# Mutating a minibinder against a Streptomyces ArsR/SmtB family transcription factor

The target was an ArsR/SmtB family transcription factor from Streptomyces.

Target sequence: MKSEDQQARRAGELLPQPDVAEIDLVKVMHALGDSTRMHLFRTFAETGLQCDCSSERLGLSHLHKSTVSHHLRILRESGLTSTWAVGRNRYVELRRDDLESRFPGLVEVLLSSGTA

Starting binder sequence: DEEDDEEDDEEDDEELRKWYKEVYRYLEKRIKELEEEYEENGGKDEDILEFIKVLEKVKEWLKKLLES

The predicted pose of the binder on its target:
Amino acid sequence: MKSEDQQARRAGELLPQPDVAEIDLVKVMHALGDSTRMHLFRTFAETGLQCDCSSERLGLSHLHKSTVSHHLRILRESGLTSTWAVGRNRYVELRRDDLESRFPGLVEVLLSSGTA
Amino acid sequence: DEEDDEEDDEEDDEELRKWYKEVYRYLEKRIKELEEEYEENGGKDEDILEFIKVLEKVKEWLKKLLES
Repeated sequence: MKSEDQQARRAGELLPQPDVAEIDLVKVMHALGDSTRMHLFRTFAETGLQCDCSSERLGLSHLHKSTVSHHLRILRESGLTSTWAVGRNRYVELRRDDLESRFPGLVEVLLSSGTA
Repeated sequence: DEEDDEEDDEEDDEELRKWYKEVYRYLEKRIKELEEEYEENGGKDEDILEFIKVLEKVKEWLKKLLES
């Protein structure tokens, strides 16, 4: 249930991320320059908060957990996502409001190109 | 006599425009690199084509911001 994930996040610790004003569009574009990270970006945009508890929920069951963690860290450090650590689990959410404030209309552009 | 406030506003806009132009140049370079990678892969990697399309749309988004 989504409400269980939201409650679990409240118990978590927010991992380091850039302030909104420090979000750098070049770093954002570099982070999205990988098909796996673009997939993750679209997934978070569609579903909201997600847990990395299962690679299957993220559509990444073909990758090692360390590879998934690496991708999630790059997204976090770029400013695209926020991550809360709860034990071994990571709860990840697109920083949609922050990105809209920093780059008005960009998220919509990024999402619209993936549809036909 | 007191145009300093307006001058400060113009400096902020100019720095923002420089930053957008830097990103635009980066995207042009990145698209060329991806087009070369696509040709090296035999012109069959749909993920590369999809990503090029995304970058082209971000370029257009930047262009509209610079024109406004």

Every structure and binding outcome here was computed, and nothing was measured.

## E50F and F51M

On the binder's second helix, E50 formed a salt bridge with target R42, and F51 lay against target L32 and G33. With E50F and F51M together, predicted binding was judged worse than the start's. The design had no reliably placed complex, so neither mutation could be singled out, and both were dropped.

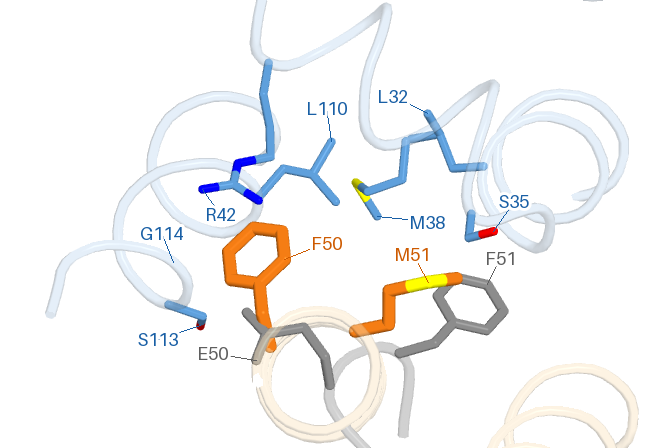
E50F and F51M near target L32, S35 and R42, with old side chains gray, new ones orange and target residues blue. Dashes in these pictures mark polar contacts in a single prediction; some don't hold up in repeat predictions, and the text doesn't count them.

## F51H

F51H alone replaced the phenyl ring beside target L32 and G33 with an imidazole. Predicted affinity was higher than the start's, making this the best design so far. H51 hydrogen-bonded to the target's L32 backbone and to S35, and touched G33, D34 and M38. A smaller, polar ring probably suited this patch because it could both pack and engage exposed polar groups.

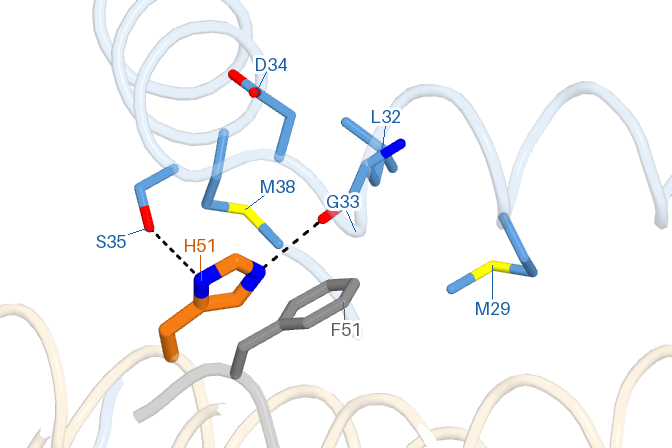
F51H beside target L32, G33, D34, S35 and M38.

## E22K and Y26A

On the binder's first helix, E22K reversed a charge that grazed target V26, while Y26A removed a ring resting on target M29 and H30. Predicted affinity fell sharply below that of the F51H design, and no dependable binding mode emerged. Lost aromatic packing was a plausible cause, though the charge reversal may have contributed.

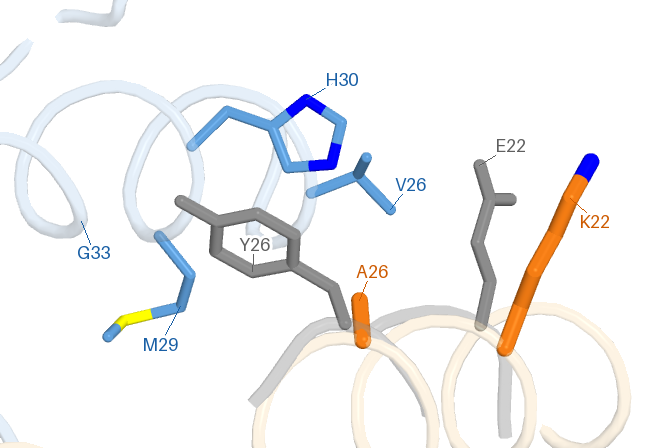
E22K and Y26A laid onto the earlier design's pose, near target V26, M29 and H30.

## Y26L

Y26L exchanged that same ring over target M29 and H30 for a branched aliphatic side chain. Against the best design so far, computed binding came out far worse. The binder adopted a different pose, with its L26 against target S113. Hydrophobicity alone seemed insufficient here, and a broad, flat ring may have helped set the binder's orientation.

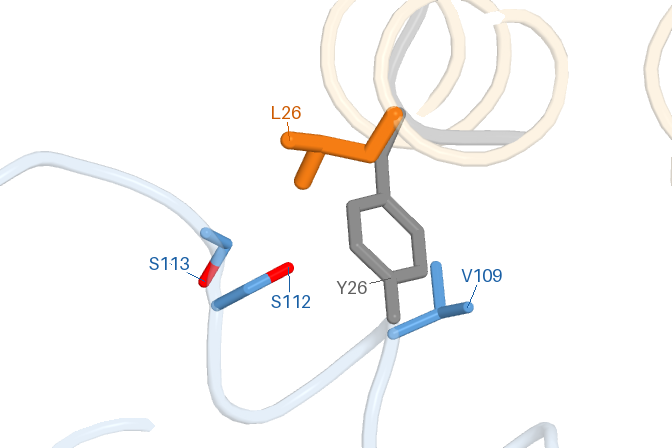
Y26L near target V109, S112 and S113, with the old binder laid onto the new pose.

## Y26F and E50R

Y26F removed the hydroxyl from the ring on target M29 and H30, and E50R reversed the charge facing target R42. This design was predicted to roughly match the best so far and was not kept. F26 preserved both ring contacts, and R50 touched target R42 and S113 despite the like charge, while binder Y20 lost target L25. Barring compensation, neither hydroxyl nor acid appeared essential.

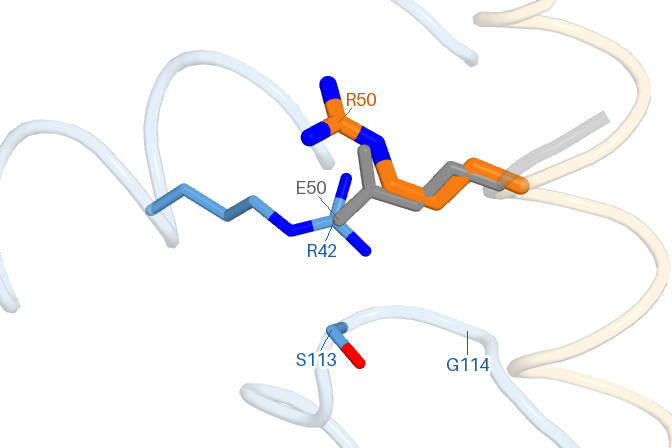
E50R beside target R42, S113 and G114.

## E22Y and L55Y

E22Y and L55Y put tyrosines where binder E22 had brushed target V26 and binder L55 had just reached target M29, L32 and M38. Modelled binding was judged worse than that of the F51H design. Y22 packed against target V26, and Y55 hydrogen-bonded to the target's G33 backbone. However, binder H51 lost both hydrogen bonds, and binder R30 came off target G33. The added bulk may have displaced better interactions than it made.

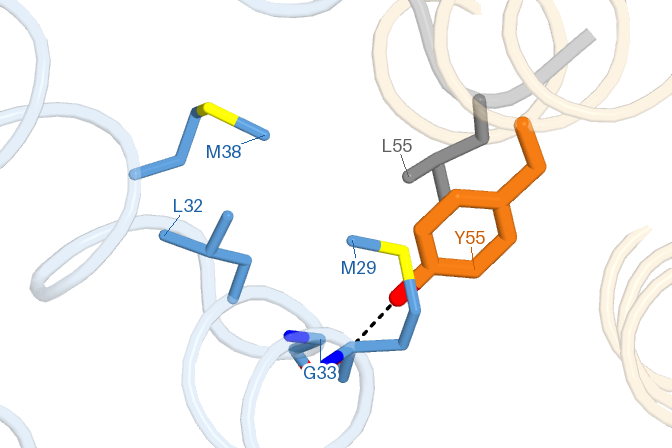
L55Y among target M29, L32, G33 and M38.

## K53E and L55P

K53E changed a lysine that skimmed target G114, and L55P replaced the leucine lightly touching target M29, L32 and M38. Predicted affinity was far lower than for the best design so far, and the binder could not be placed with confidence. Proline lacks the amide hydrogen a helix needs, so it may have disrupted the second helix, although it was not tested alone.

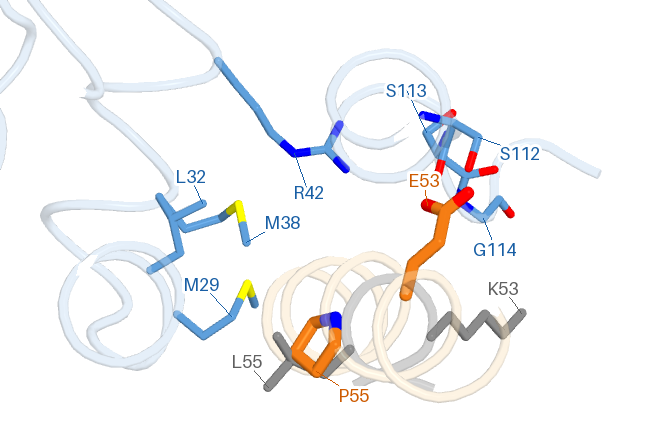
K53E and L55P laid onto the earlier design's pose, near target M29, L32, M38 and G114.

## W19Q and K57R

W19Q replaced an indole lying against target D24, and K57R replaced a lysine hydrogen-bonded to target S112 and the S113 backbone. Predicted affinity increased greatly, and both mutations joined F51H in the best design so far. Q19 touched target V26, and R57 hydrogen-bonded to the backbone of target V109 and S112, although binder W61 lost its bond to the target's P104 backbone. Arginine's guanidinium can bridge carbonyls, and glutamine may have fitted more easily than tryptophan, but their contributions were not separated.

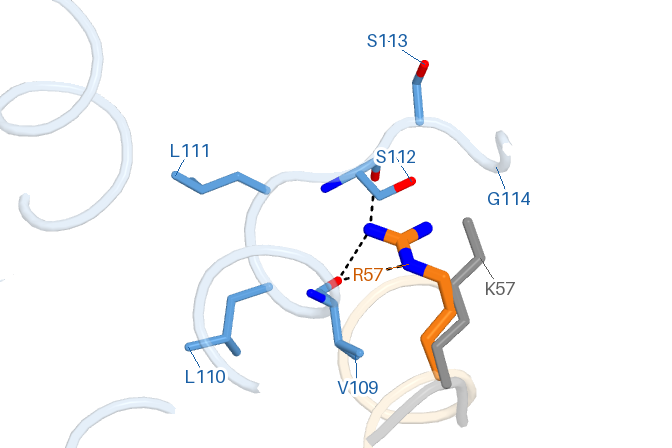
K57R alongside target V109, S112 and S113.

## V54I

V54I added one carbon to a side chain nestled against target M38 and L110. Computed binding was about equivalent to the best design so far, so valine stayed. I54 kept those contacts and reached target R42, and binder R57 settled against target S112, but the extra contact brought no evident benefit.

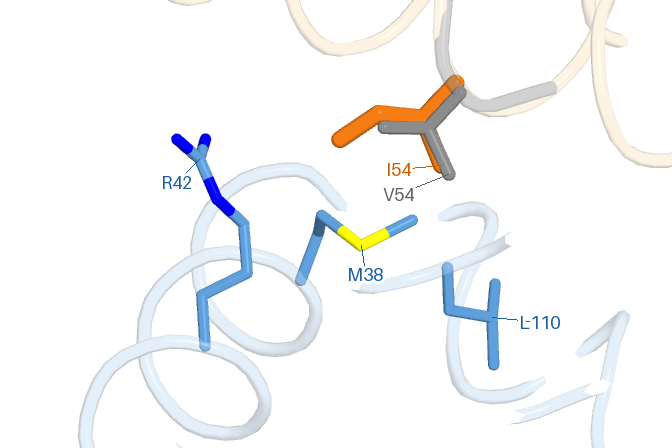
V54I facing target M38, R42 and L110.

## V54L

V54L put leucine in place of the same valine against target M38 and L110. This binder was predicted to underperform the best design so far. L54 touched the same residues, so the contacts did not explain the loss. The site may have preferred the shape of valine and isoleucine, which branch closer to the backbone.

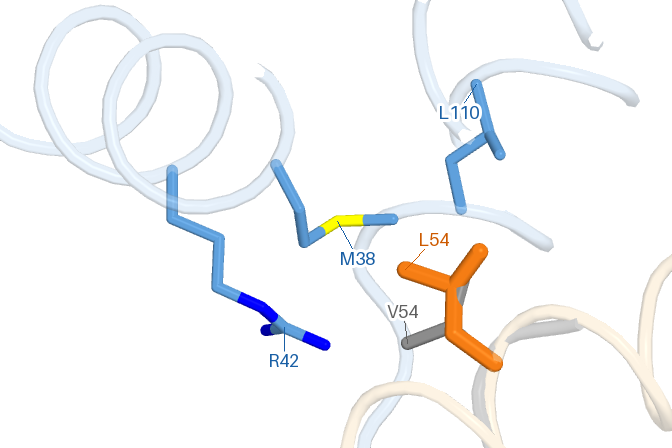
V54L facing target M38, R42 and L110.

## V23A and V54I

V23A trimmed a valine touching target L25, V26 and M29, while V54I enlarged the one on target M38 and L110. Predicted binding was judged better than the best design so far, and both were carried forward. A23 touched only target L25, and I54 again reached target R42. Binder Q19 gained contact with target D24 and a hydrogen bond to the L25 backbone. Since V54I alone had been neutral, the gain seemed to need V23A, perhaps because alanine let the first helix settle closer.

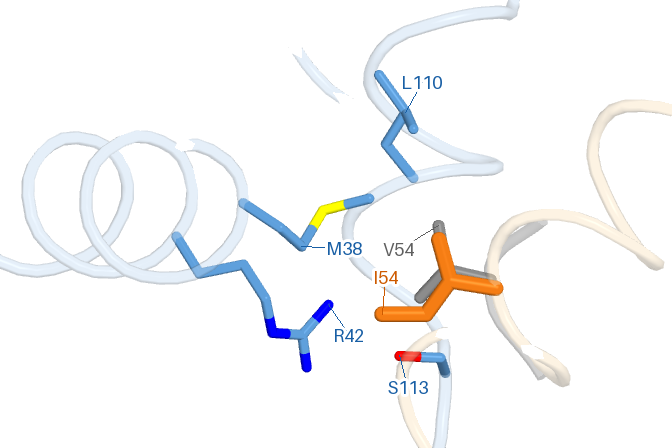
V54I near target M38, R42, L110 and S113.

## E50D

E50D shortened an acid that by now made only glancing contact with target R42. Predicted affinity was similar to the best design so far, and E50 was retained. D50 was equally marginal, suggesting that this charge pair contributed little.

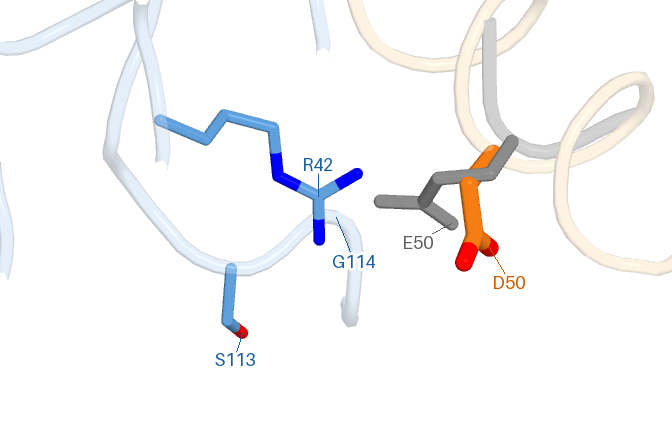
E50D near target R42, S113 and G114.

## A23P and L27F

A23P and L27F altered first-helix residues that sat on target L25 and M29, respectively. Predicted affinity dropped steeply from the best design so far. Both new residues touched target L25 and V26, F27 kept target M29, and binder Y26 and W61 gained packing. Yet binder Q19 lost target D24 and its bond to the L25 backbone, and binder Y20 left target L25. A proline distortion, the larger ring or both may have shifted the helix.

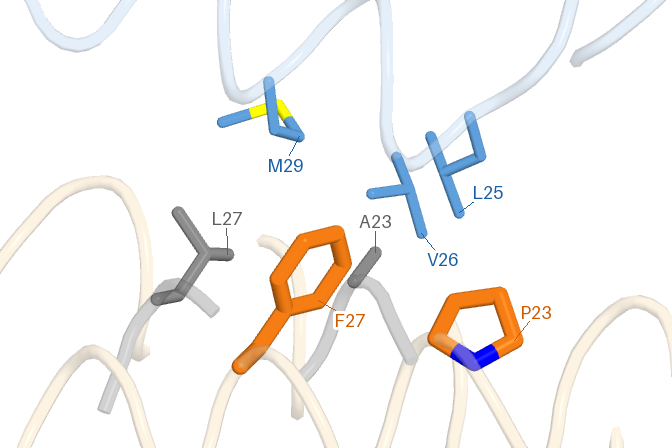
A23P and L27F against target L25, V26 and M29.

## L16M

L16M put a more flexible side chain where leucine leaned on target F103. Computed binding came out level with the best design so far, and L16 stayed. M16 made the same contact, so either hydrophobic residue appeared adequate.

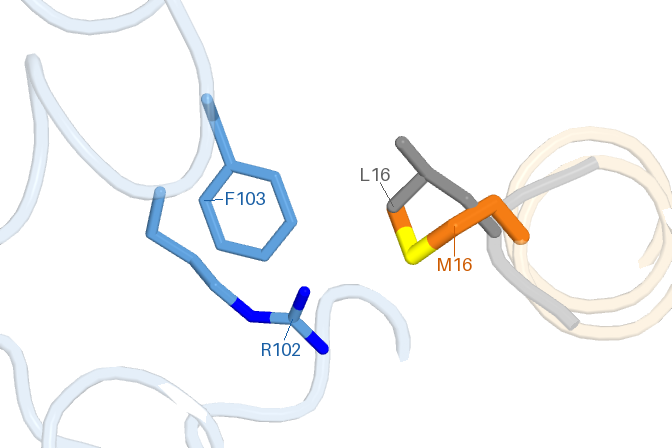
L16M beside target R102 and F103.

## E2S and E50H

E2S changed a residue with no persistent target contact, and E50H replaced the acid grazing target R42. The design was predicted to match the best so far and was set aside. S2 remained unengaged, while H50 rested on target R42, apparently an even trade for the weak charge pairing.

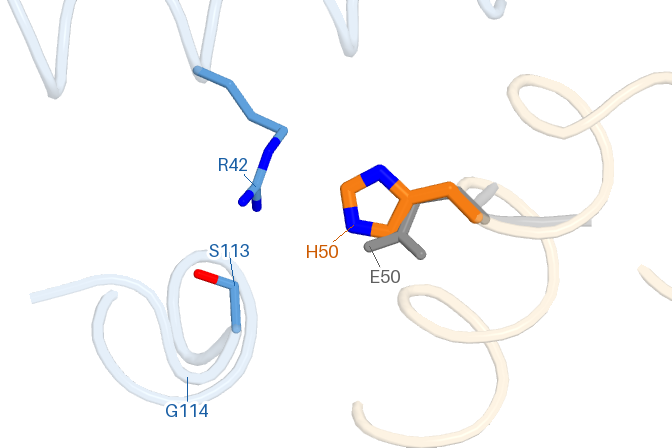
E50H near target R42, S113 and G114.

## V58K

V58K introduced lysine where valine sat among target M29, L106 and L110. Modelled binding was judged far worse than the best design so far, with no trustworthy pose. The likely cause was the cost of burying a long, charged side chain in a hydrophobic patch.

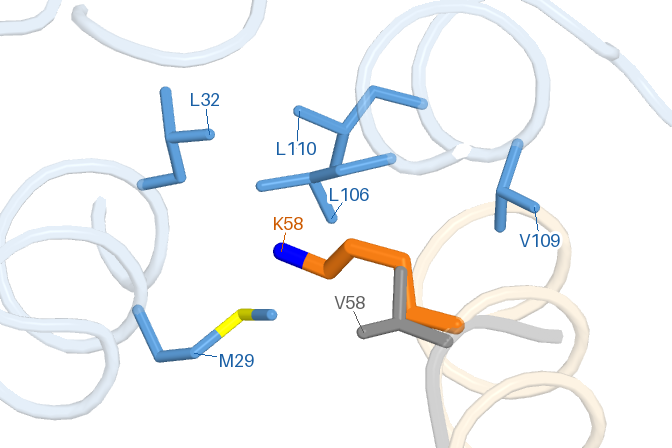
V58K with target M29, L32, L106, V109 and L110.

## D12E

D12E lengthened a first-helix acid that had no stable contact with the target. Predicted affinity was similar to the best design so far, which stayed unchanged. E12 found no partner either, as expected away from the interface.

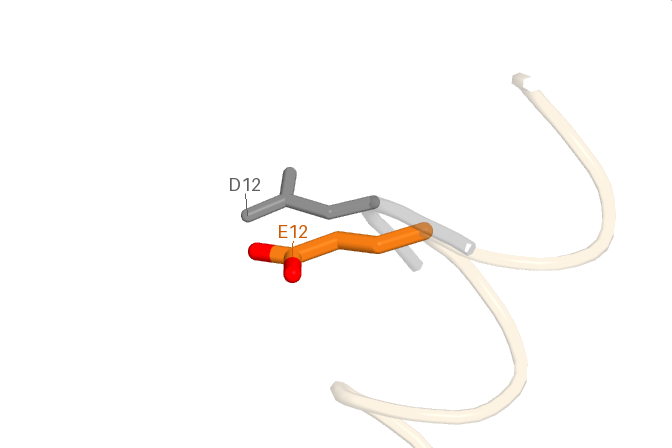
D12E, with no target residue close enough to draw.

## E46M and E50H

E46M replaced an acid lacking any lasting target contact, and E50H again changed the one at the edge of target R42. Predicted affinity was maintained relative to the best design so far, and neither mutation was adopted. M46 stayed unengaged and H50 lay against target R42, consistent with both positions being peripheral.

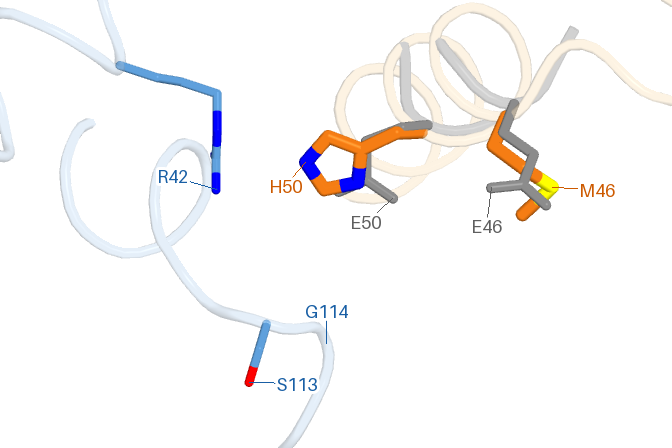
E46M and E50H with target R42, S113 and G114.

## The final design and what the target favored

The best design overall carried W19Q, V23A, F51H, V54I and K57R. It was predicted to bind far better than the start, with a confidently modelled interface.

Final binder sequence: DEEDDEEDDEEDDEELRKQYKEAYRYLEKRIKELEEEYEENGGKDEDILEHIKILERVKEWLKKLLES

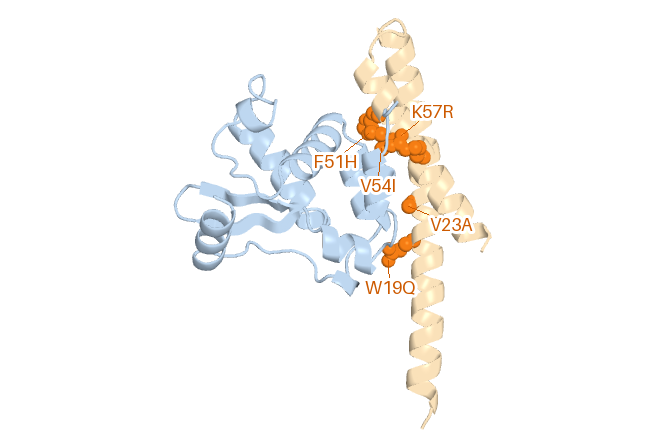
The final complex, with the target pale blue, the binder pale orange and side chains that differ from the start as orange spheres.

The predictions favored a hydrophobic center bordered by hydrogen bonds to the target's backbone. On the binder's first helix, that meant leucine or methionine at 16 against target F103, Y20 and a small A23 against target L25, L27 on target M29, and an aromatic ring at 26 over target M29 and H30. On the second, it meant isoleucine or valine at 54 against target M38 and L110, nonpolar V58 among target M29, L106 and L110, and W61 across target G105, L106 and V109. Binder Y20, R30 and W61 were never mutated, so their roles rested on contacts alone.

Around that center, binder Q19, R30, H51 and R57 bonded to the backbone of target L25, G33, L32 and V109, respectively. Binder positions 2, 12, 46 and 50 were largely tolerant.

The predictions disfavored lysine at binder position 58 and leucine at 26 or 54. They also went against designs that put proline in either helix, or that added bulk while losing the bordering hydrogen bonds.